# Minibinder designs against a DUF6314 domain-containing protein

The target was a DUF6314 domain-containing protein from Actinomycetes.

Target sequence: MDRYGDEEPDPRTLLGRWGFSRTIDDRFAGDRKTVDGTITLSADGERVRWYEEGTLHLDGQDLPVTRTMFVEPRGDGWFVVFEDGHDFHPWTTGEQVQHLCGRDLYSGRIDVGDRPEPDAWTVRWDVAGPEKDYTMTTRLTGGR

Starting binder sequence: MPPLVEFDKNGRISDVNRLPFSTGSSDGELLVRVRLPDGREQEFVFPIPRDDPSGGLEDLELVVRFMQEVKARHPDAEITQELI

Co-folded model of the target and the binder:
Amino acid sequence: MDRYGDEEPDPRTLLGRWGFSRTIDDRFAGDRKTVDGTITLSADGERVRWYEEGTLHLDGQDLPVTRTMFVEPRGDGWFVVFEDGHDFHPWTTGEQVQHLCGRDLYSGRIDVGDRPEPDAWTVRWDVAGPEKDYTMTTRLTGGR
Amino acid sequence: MPPLVEFDKNGRISDVNRLPFSTGSSDGELLVRVRLPDGREQEFVFPIPRDDPSGGLEDLELVVRFMQEVKARHPDAEITQELI
């Protein structure tokens, strides 16, 4: 039996500056929002710093947005944490992860293209809760 | 929909009626400065929770509504935003 990806992709293979485009199909609000900008993955000691900066386009308005997360070693793998350090989800590619926050269920998936040199990859989140209903898709391109 | 922004007798913003329910903790804030037609400034700080996949979508929608309502009342107002 052949093993496909017998190790989780090391997030350090994705270090670099990525352009991104993000679409949010918001069924609760009944609209579609977009974000574009840059996601920089950089070394931060033993972990990877994930820094997003961009512009949200909503109803003819442009708002600056940023976010910092970290991908840190956890046991035999890697785990994504928010900037304040509390847990978000395991770093897993090619399969769905789930995160329950109160009554909101976040279902995410990271798809990195075939190696050895991916030039694009995607992150998808489906979010459902009493006052949330959206699908968010981020495409990252360029790298390095 | 009920208005998000209330104004006092001098035309200054006296209250911001928030939309219900924002989740998560804040790890970012958006500073909004409003320069009224008479040159006075008012500043407002909106918490933008970052601990969800969208990076604070609901609170960002609140900021958009806030700016729209201020401009409806004061078309000559200058509005700027700054991440802090």
């Amino acid at each position: 039996m052949d093993r496909y990806g017998d190790e989780e992709p090391d997030p350090r293979t994705l270090l670099g500056r990525w352009g991104f485009s993000r679409t949010i199909d918001d069924r609760f609000a009944g609209d579609r929002k977009t974000v574009d900008g840059t996601i920089t993955l950089s070394a931060d000691g033993e972990r990877v710093r994930w820094y997003e900066e961009g512009t949200l386009h909503l109803d003819g308005q442009d708002l600056p947005v940023t976010r910092t997360m970290f991908v840190e070693p956890r046991g035999d793998g890697w785990f994504v944490v928010f900037e304040d350090g509390h847990d978000f989800h395991p770093w897993t590619t090619g399969e769905q992860v789930q995160h329950l926050c109160g009554r909101d269920l976040y279902s995410g998936r990271i798809d990195v293209g075939d190696r050895p040199e991916p030039d694009a990859w995607t992150v998808r989140w489906d979010v459902a809760g009493p006052e949330k209903d959206y699908t968010m898709t981020t495409r990252l391109t360029g790298g390095r | 929909m009920p208005p998000l922004v209330e104004f006092d007798k001098n035309g200054r913003i006296s209250d911001v009626n928030r939309l219900p329910f924002s989740t998560g903790s804040s790890d970012g804030e958006l500073l909004v400065r409003v320069r009224l037609p008479d040159g006075r400034e008012q500043e407002f700080v909106f918490p933008i929770p970052r601990d969800d996949p969208s990076g604070g979508l609901e609170d960002l929608e609140l900021v958009v509504r806030f700016m729209q309502e201020v401009k409806a009342r004061h078309p000559d107002a200058e509005i700027t935003q700054e991440l802090i």

Every structure and effect described here was computed rather than measured, with designs judged by a predicted interface score.

## Design 1: D52P

D52P was predicted to diminish binding relative to the starting binder, which remained the parent. The binder's loop residue Asp52 had formed a backbone hydrogen bond with target Arg67, packed against Tyr106 and made a salt bridge with Lys132. The mutant had no reliable placement on the target. Proline removes the charge and restricts the backbone, and either could have mattered.

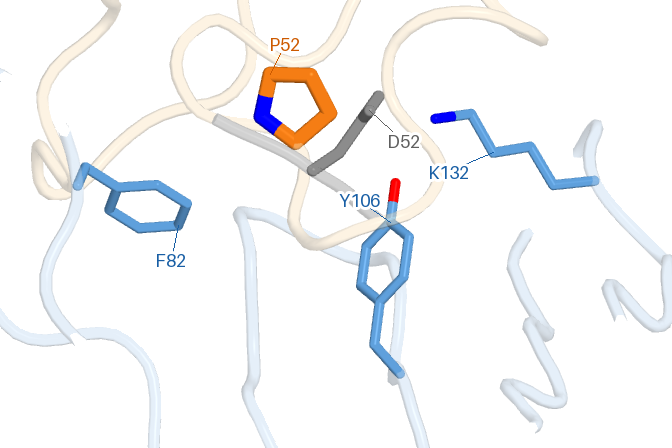
D52P near target Phe82, Tyr106 and Lys132, with the old side chain gray, the new one orange and target residues blue. The close-ups each come from a single predicted structure, whose polar contacts are dashed; the discussion ignores those that don't recur across predictions.

## Design 2: F21Y/D27P/L60V/L83I

F21Y/D27P/L60V/L83I was inferior by the score and was dropped. In the parent, Leu60 on the binder's helix had touched target Leu56 and Val65, and Leu83 had covered Pro64 to Thr66. Binder Asp27 lay near the like-charged target Glu83, while Phe21 had no consistent partner. Shortened hydrophobic reach or proline in a strand may have hurt, but the mutant's position was too uncertain to tell.

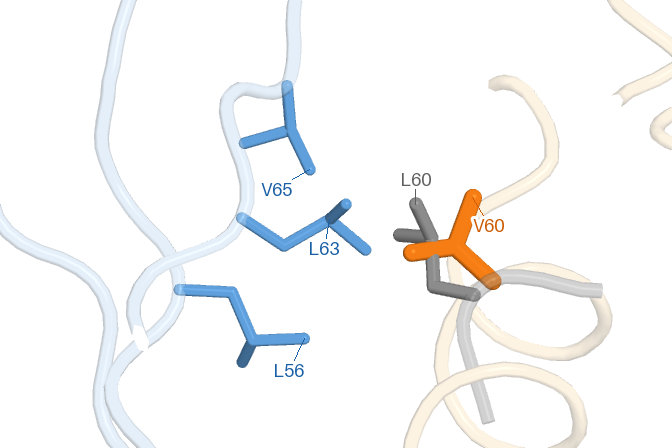
L60V with target Leu56, Leu63 and Val65.

## Design 3: D27N/P53L

The pair D27N/P53L lowered predicted binding. Binder Pro53 had nestled against target Phe88, Tyr106, Trp125 and Val127, with its backbone hydrogen-bonded to Arg67. Asn27 removed a potentially repulsive charge, yet the complex could not be modelled with confidence. Leucine may have fitted the aromatic pocket less well than the compact ring, though it was not tested alone.

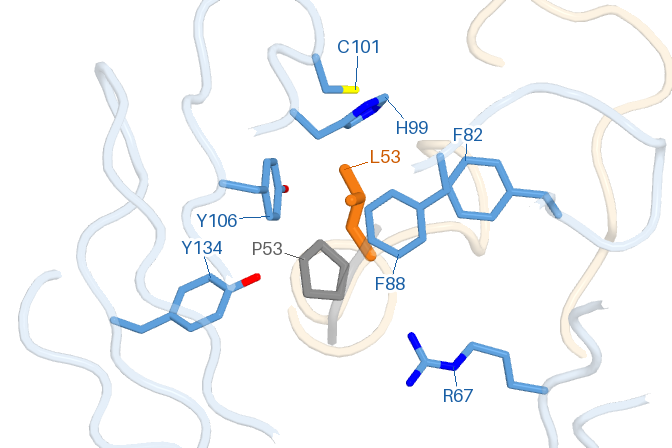
P53L among target Arg67, Phe82, Phe88, Tyr106 and Tyr134.

## Design 4: P53W/S54Y/G55W/L83V

With P53W/S54Y/G55W/L83V, the design scored below the parent and settled into no dependable binding mode. Three bulky aromatics replaced the binder's pocket-filling Pro53, its Ser54, which had hydrogen-bonded to target Tyr134, and its Gly55, which had grazed Arg67. Crowding was a plausible cause, but shortening binder Leu83 could also have contributed.

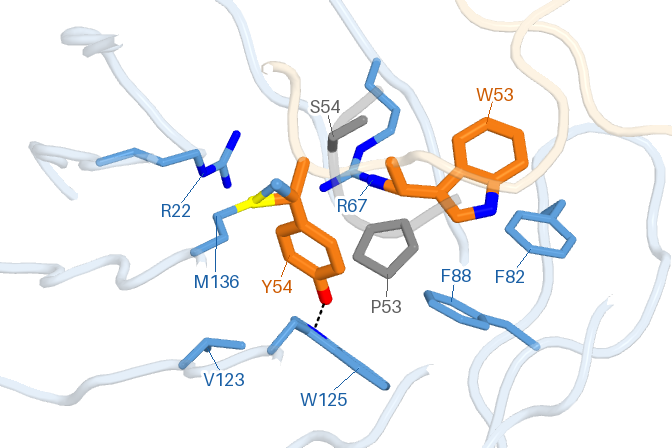
P53W and S54Y near target Arg67, Phe82, Phe88, Trp125 and Met136.

## Design 5: D52A/P53Q/E58L/L83F

D52A/P53Q/E58L/L83F was also predicted to diminish binding. It removed the charge of binder Asp52 and put a polar side chain in place of Pro53. It also replaced Glu58, which had just reached target Glu131 and Lys132, and enlarged Leu83 beside the target's Pro64 to Thr66. No trustworthy pose emerged to separate these effects.

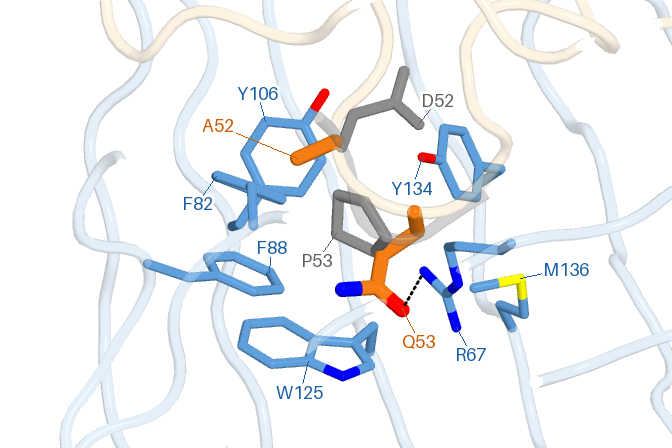
P53Q and D52A near target Arg67, Phe88, Tyr106, Trp125 and Tyr134.

## Design 6: D52A

On its own, D52A was inferior by the score, and the binder's placement became uncertain. Alanine cannot pair with target Lys132 and offers little to Tyr106. Since it lacks proline's backbone restriction, the result suggested that the aspartate side chain itself mattered.

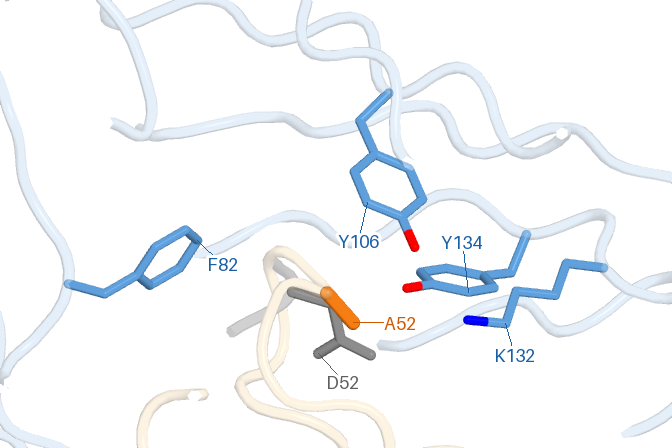
D52A with target Phe82, Tyr106, Lys132 and Tyr134.

## Design 7: V63I

V63I weakened predicted binding. The binder's helical Val63 had rested against the target's Leu63, and adding one methylene group left no well-defined complex. The fit may have been tight, but the contacts did not explain the loss.

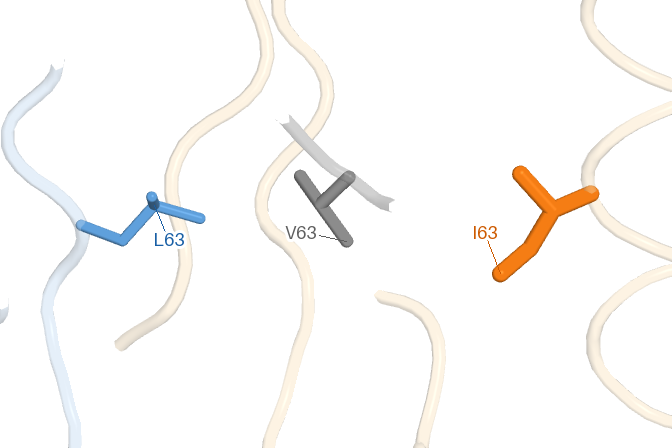
V63I beside target Leu63, with the variant laid onto the parent's pose.

## Design 8: F21Y/D51G/V63T/Q68F

F21Y/D51G/V63T/Q68F fell short of the parent by the score, so the starting sequence was still retained. Gly51 removed a binder side chain that had packed on target Phe82, and Thr63 brought a hydroxyl to a hydrophobic contact. Binder Gln68 had only brushed target Asp59, and Phe21 had no stable contact. Without a credible pose, no single mutation could be blamed.

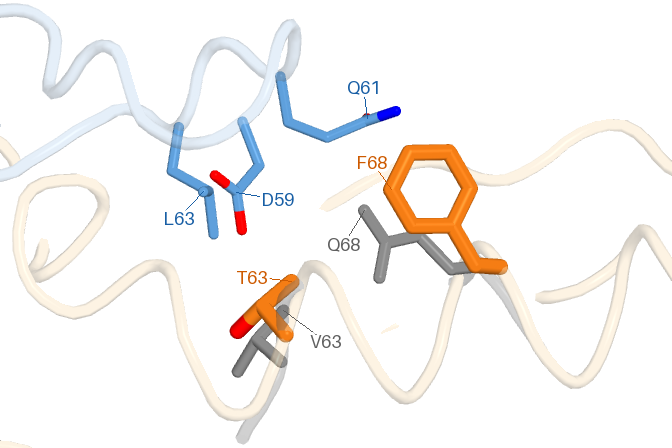
Q68F and V63T near target Asp59, Gln61 and Leu63, with the variant laid onto the parent's pose.

## Design 9: R50K

R50K was predicted to boost binding greatly and became the new parent. The binder's loop residue Arg50 had hydrogen-bonded to the backbone of target Thr66, whereas Lys50 formed a salt bridge with Glu83. The binder shifted, bringing its Pro53 onto target Phe82 and its Leu60 onto Leu63.

There were costs. Binder Asp52 lost its packing on target Tyr106 and its bridge to Lys132, Pro53 left Trp125, and Asp51 approached the like-charged Asp84. Because both arginine and lysine are positive, the gain probably came from where lysine placed its charge and how the binder reseated.

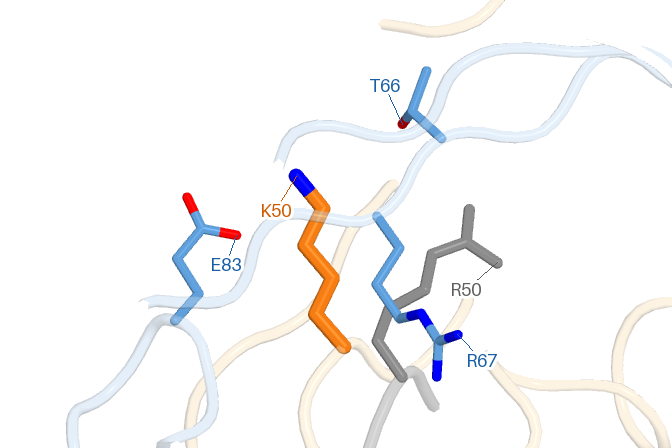
R50K with target Thr66, Arg67 and Glu83.

## Design 10: D52E

D52E was far inferior to the new parent by the score. Binder Asp52 now touched the target only lightly, and the longer Glu52 restored the Lys132 salt bridge and the backbone hydrogen bond to Arg67. However, binder Lys50 abandoned target Glu83 for Thr66 and Arg67, and Pro53 lost Phe82. The interface seemed to revert toward the less favorable starting arrangement.

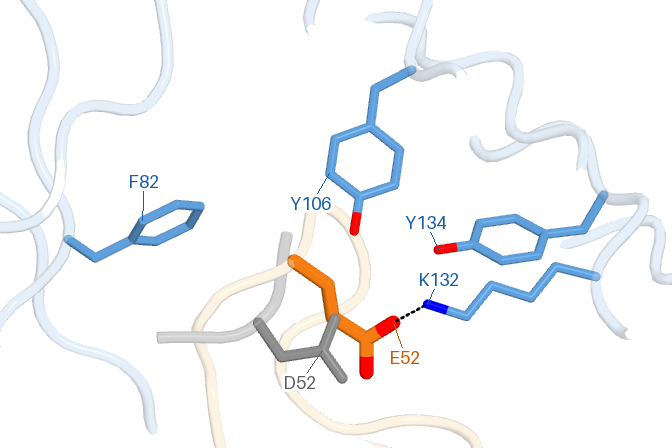
D52E near target Phe82, Tyr106, Lys132 and Tyr134.

## Design 11: E58D/L60Y/Q68N/L83F

E58D/L60Y/Q68N/L83F boosted predicted binding and was carried forward. Where binder Gln68 had scarcely reached target Asp59, Asn68 hydrogen-bonded to that residue's backbone and to Gln61, against which it also packed. Binder Asp58 kept the salt bridge that Glu58 had been making with target Lys132.

Binder Tyr60 retained target Leu63 but lost Leu56 and Val65, and Phe83 did not maintain leucine's contacts with Pro64 and Val65. The new hydrogen bonds offered one explanation, although the gain belonged to the four mutations together.

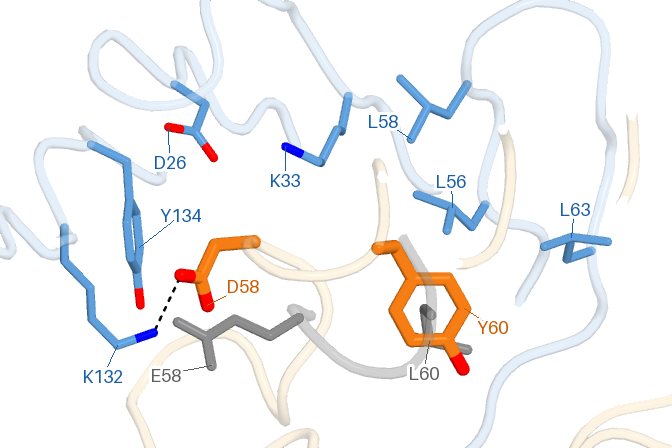
L60Y and E58D near target Lys33, Leu56, Leu58, Leu63 and Lys132.

## Design 12: Y60M

Y60M was probably inferior by the score, and tyrosine stayed. Binder Met60 reached target Leu56 and Val65 as well as Leu63, while binder Leu57 gained contact with Lys33. The broader packing did not account for the apparent decline, though a rigid ring may suit this position better than a flexible chain.

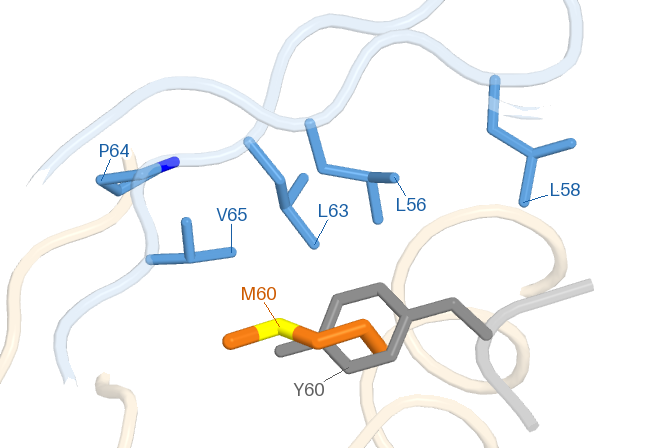
Y60M among target Leu56, Leu58, Leu63, Pro64 and Val65.

## Design 13: G55Y

Predicted binding dropped sharply with G55Y. Binder Gly55 had sat at the edge of target Arg67, and with tyrosine there the complex could not be placed reliably. The loop may have needed glycine's small size or its backbone freedom.

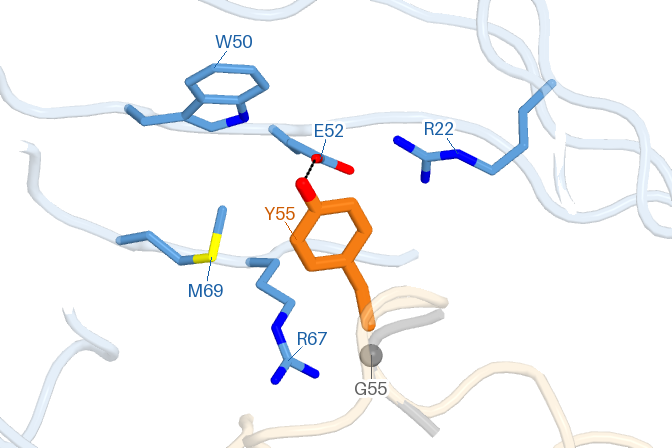
G55Y near target Arg22, Trp50, Glu52, Arg67 and Met69.

## Design 14: D51T/S54L/L57V/N68L

D51T/S54L/L57V/N68L scored far below the parent. Binder Leu54, replacing a lightly engaged serine, packed against target Phe88, Tyr106, Trp125, Tyr134 and Met136, and Val57 still touched Ile24. But binder Thr51 lost target Phe82, and Leu68 gave up asparagine's hydrogen bonds.

The binder moved, breaking the bridges from its Lys50 to target Glu83 and from its Asp58 to Lys132. The extra hydrophobic packing apparently could not compensate.

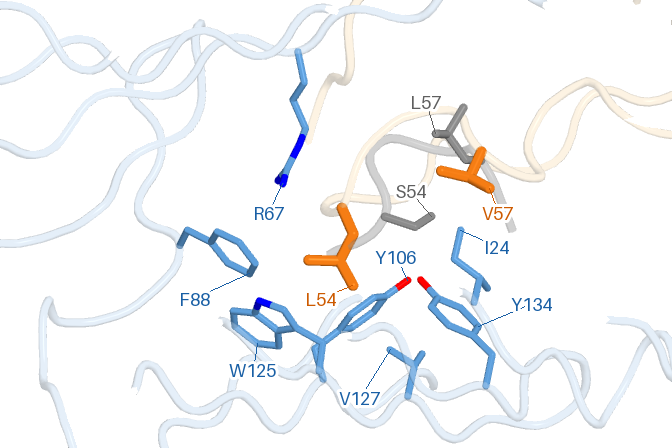
S54L and L57V near target Ile24, Phe88, Tyr106, Trp125 and Tyr134.

## Design 15: S26N/D58E

S26N/D58E was superior by the score and became the parent. Binder Ser26 had lacked a steady partner, whereas Asn26 packed against target Asp84. Restoring Glu58 on the binder's helix preserved the bridge to target Lys132 and added packing against it. Both longer side chains gained contact, so either could have supplied the improvement.

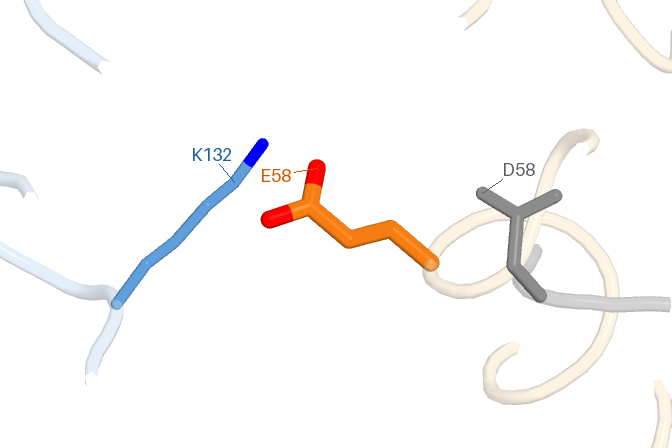
D58E beside target Lys132, with the old binder laid onto the new pose.

## Design 16: K50W/E58R

K50W/E58R was predicted to diminish binding severely. Binder Trp50 lay against target Glu83 and Asp84 but had no charge to offer them. Binder Arg58 hydrogen-bonded to the backbone of target Glu131 instead of pairing with Lys132, and Asn26 lost Asp84. Losing both salt bridges was the likeliest explanation.

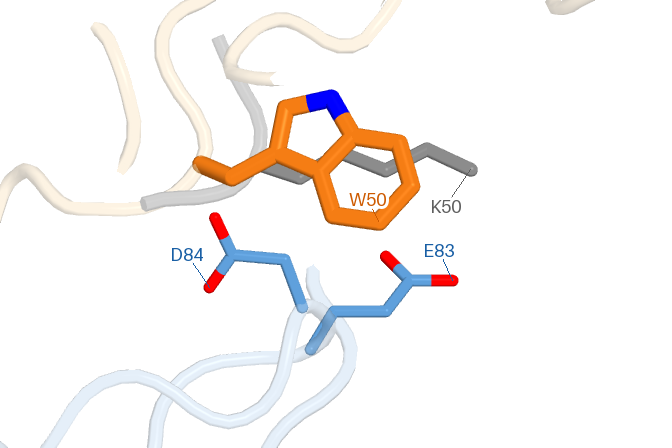
K50W with target Glu83 and Asp84.

## Design 17: D52E/N68L

The combination D52E/N68L was much inferior by the score. Binder Glu52 engaged target Tyr106 and Lys132, but the pose shifted, separating binder Lys50 from target Glu83 and Asn26 from Asp84. Binder Leu68 lost the hydrogen bonds to target Asp59 and Gln61. As in design 10, glutamate's new bridge coincided with the loss of lysine's.

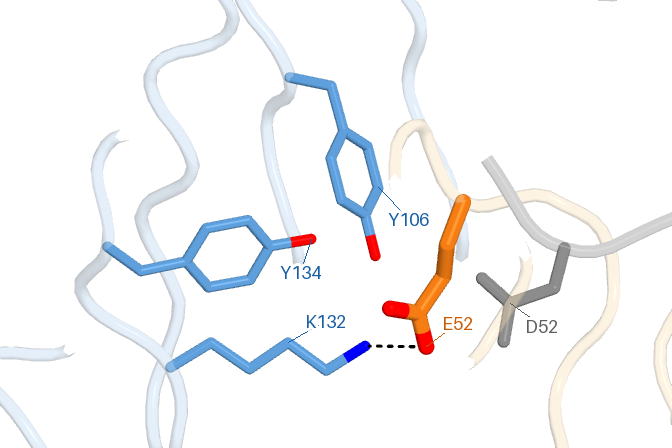
D52E beside target Tyr106, Lys132 and Tyr134.

## Design 18: D52E/Y60H/E61S/N68Q

D52E/Y60H/E61S/N68Q greatly reduced predicted binding. Binder Glu52 again reached target Lys132, while Lys50 stopped packing on Glu83 and Pro53 traded Phe82 and His99 for Trp125 and Val127.

On the binder's helix, His60 added contact with target Leu56 but lacked the hydrogen bond to the Thr66 backbone that Tyr60 made in this parent. Ser61 replaced a salt bridge to target Lys33 with a hydrogen bond, and Gln68 held Asp59 but not Gln61. These effects could not be separated.

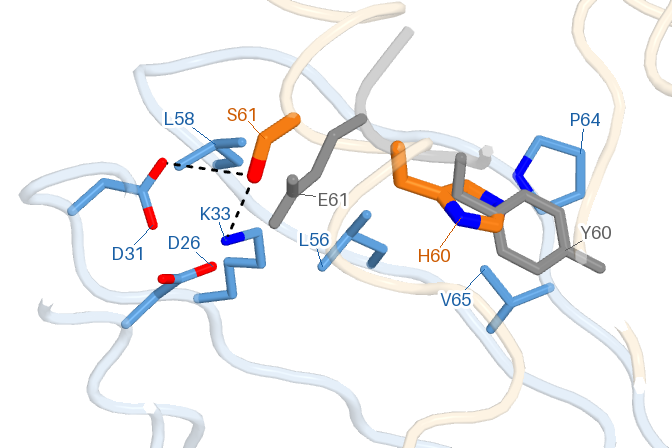
Y60H and E61S near target Asp26, Lys33, Leu56, Pro64 and Val65.

## Design 19: N68H

N68H was inferior by the score and was not kept. Binder His68 preserved the hydrogen bond to the backbone of target Asp59 and packed on Asp59 and Gln61, but no longer hydrogen-bonded to Gln61. Binder Tyr60 also lost its bond to target Thr66. Asparagine's short amide seemed better matched to this polar edge.

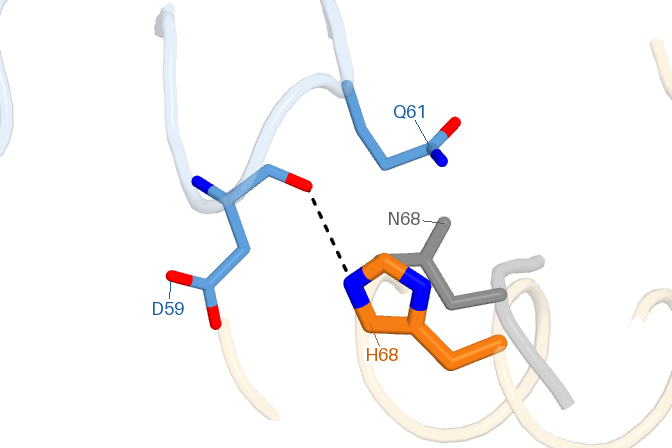
N68H with target Asp59 and Gln61.

## The best design and what the target favors

Design 15 was the best overall, far superior to the start by the score and with a confidently predicted interface. It carried S26N/R50K/L60Y/Q68N/L83F, with position 58 back at its original glutamate.

Final binder sequence: MPPLVEFDKNGRISDVNRLPFSTGSNDGELLVRVRLPDGREQEFVFPIPKDDPSGGLEDYELVVRFMNEVKARHPDAEITQEFI

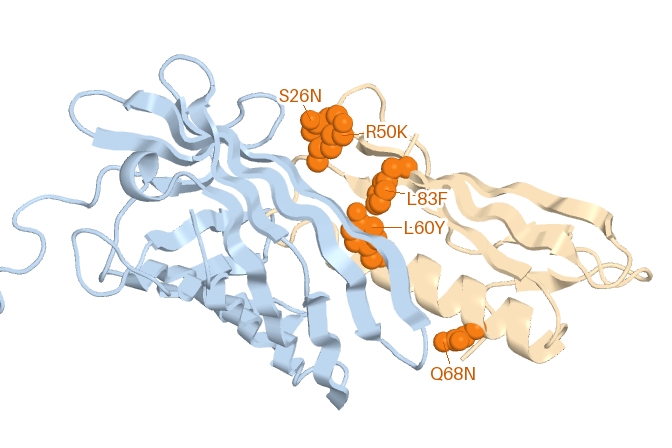
The final complex, with the target pale blue, the binder pale orange and side chains that differ from the start as orange spheres.

The predictions favored lysine at binder position 50, paired with target Glu83, and this was the only single mutation that helped. They also favored acids at binder positions 58 and 61, facing target Lys132 and Lys33, and asparagine at 68 for Asp59 and Gln61. Binder Asn26 added contact with target Asp84, though its value was never isolated.

Hydrophobic packing carried much of the remaining modelled interface. Binder Pro53 sat against target Phe82, Phe88, His99, Cys101 and Tyr106, and Leu57 against Ile24 and Tyr134. The binder's Tyr60, Val63, Val64 and Met67 surrounded target Leu63, with Tyr60 also hydrogen-bonding to the Thr66 backbone. In the final model, binder Phe83 covered target Pro64 to Thr66.

The predictions argued against replacing binder Asp52, even with glutamate, and against enlarging Gly55 or Val63. Every design that replaced Pro53 also scored lower, though always alongside other mutations. Above all, they disfavored designs that gained contacts elsewhere while pulling binder Lys50 away from target Glu83.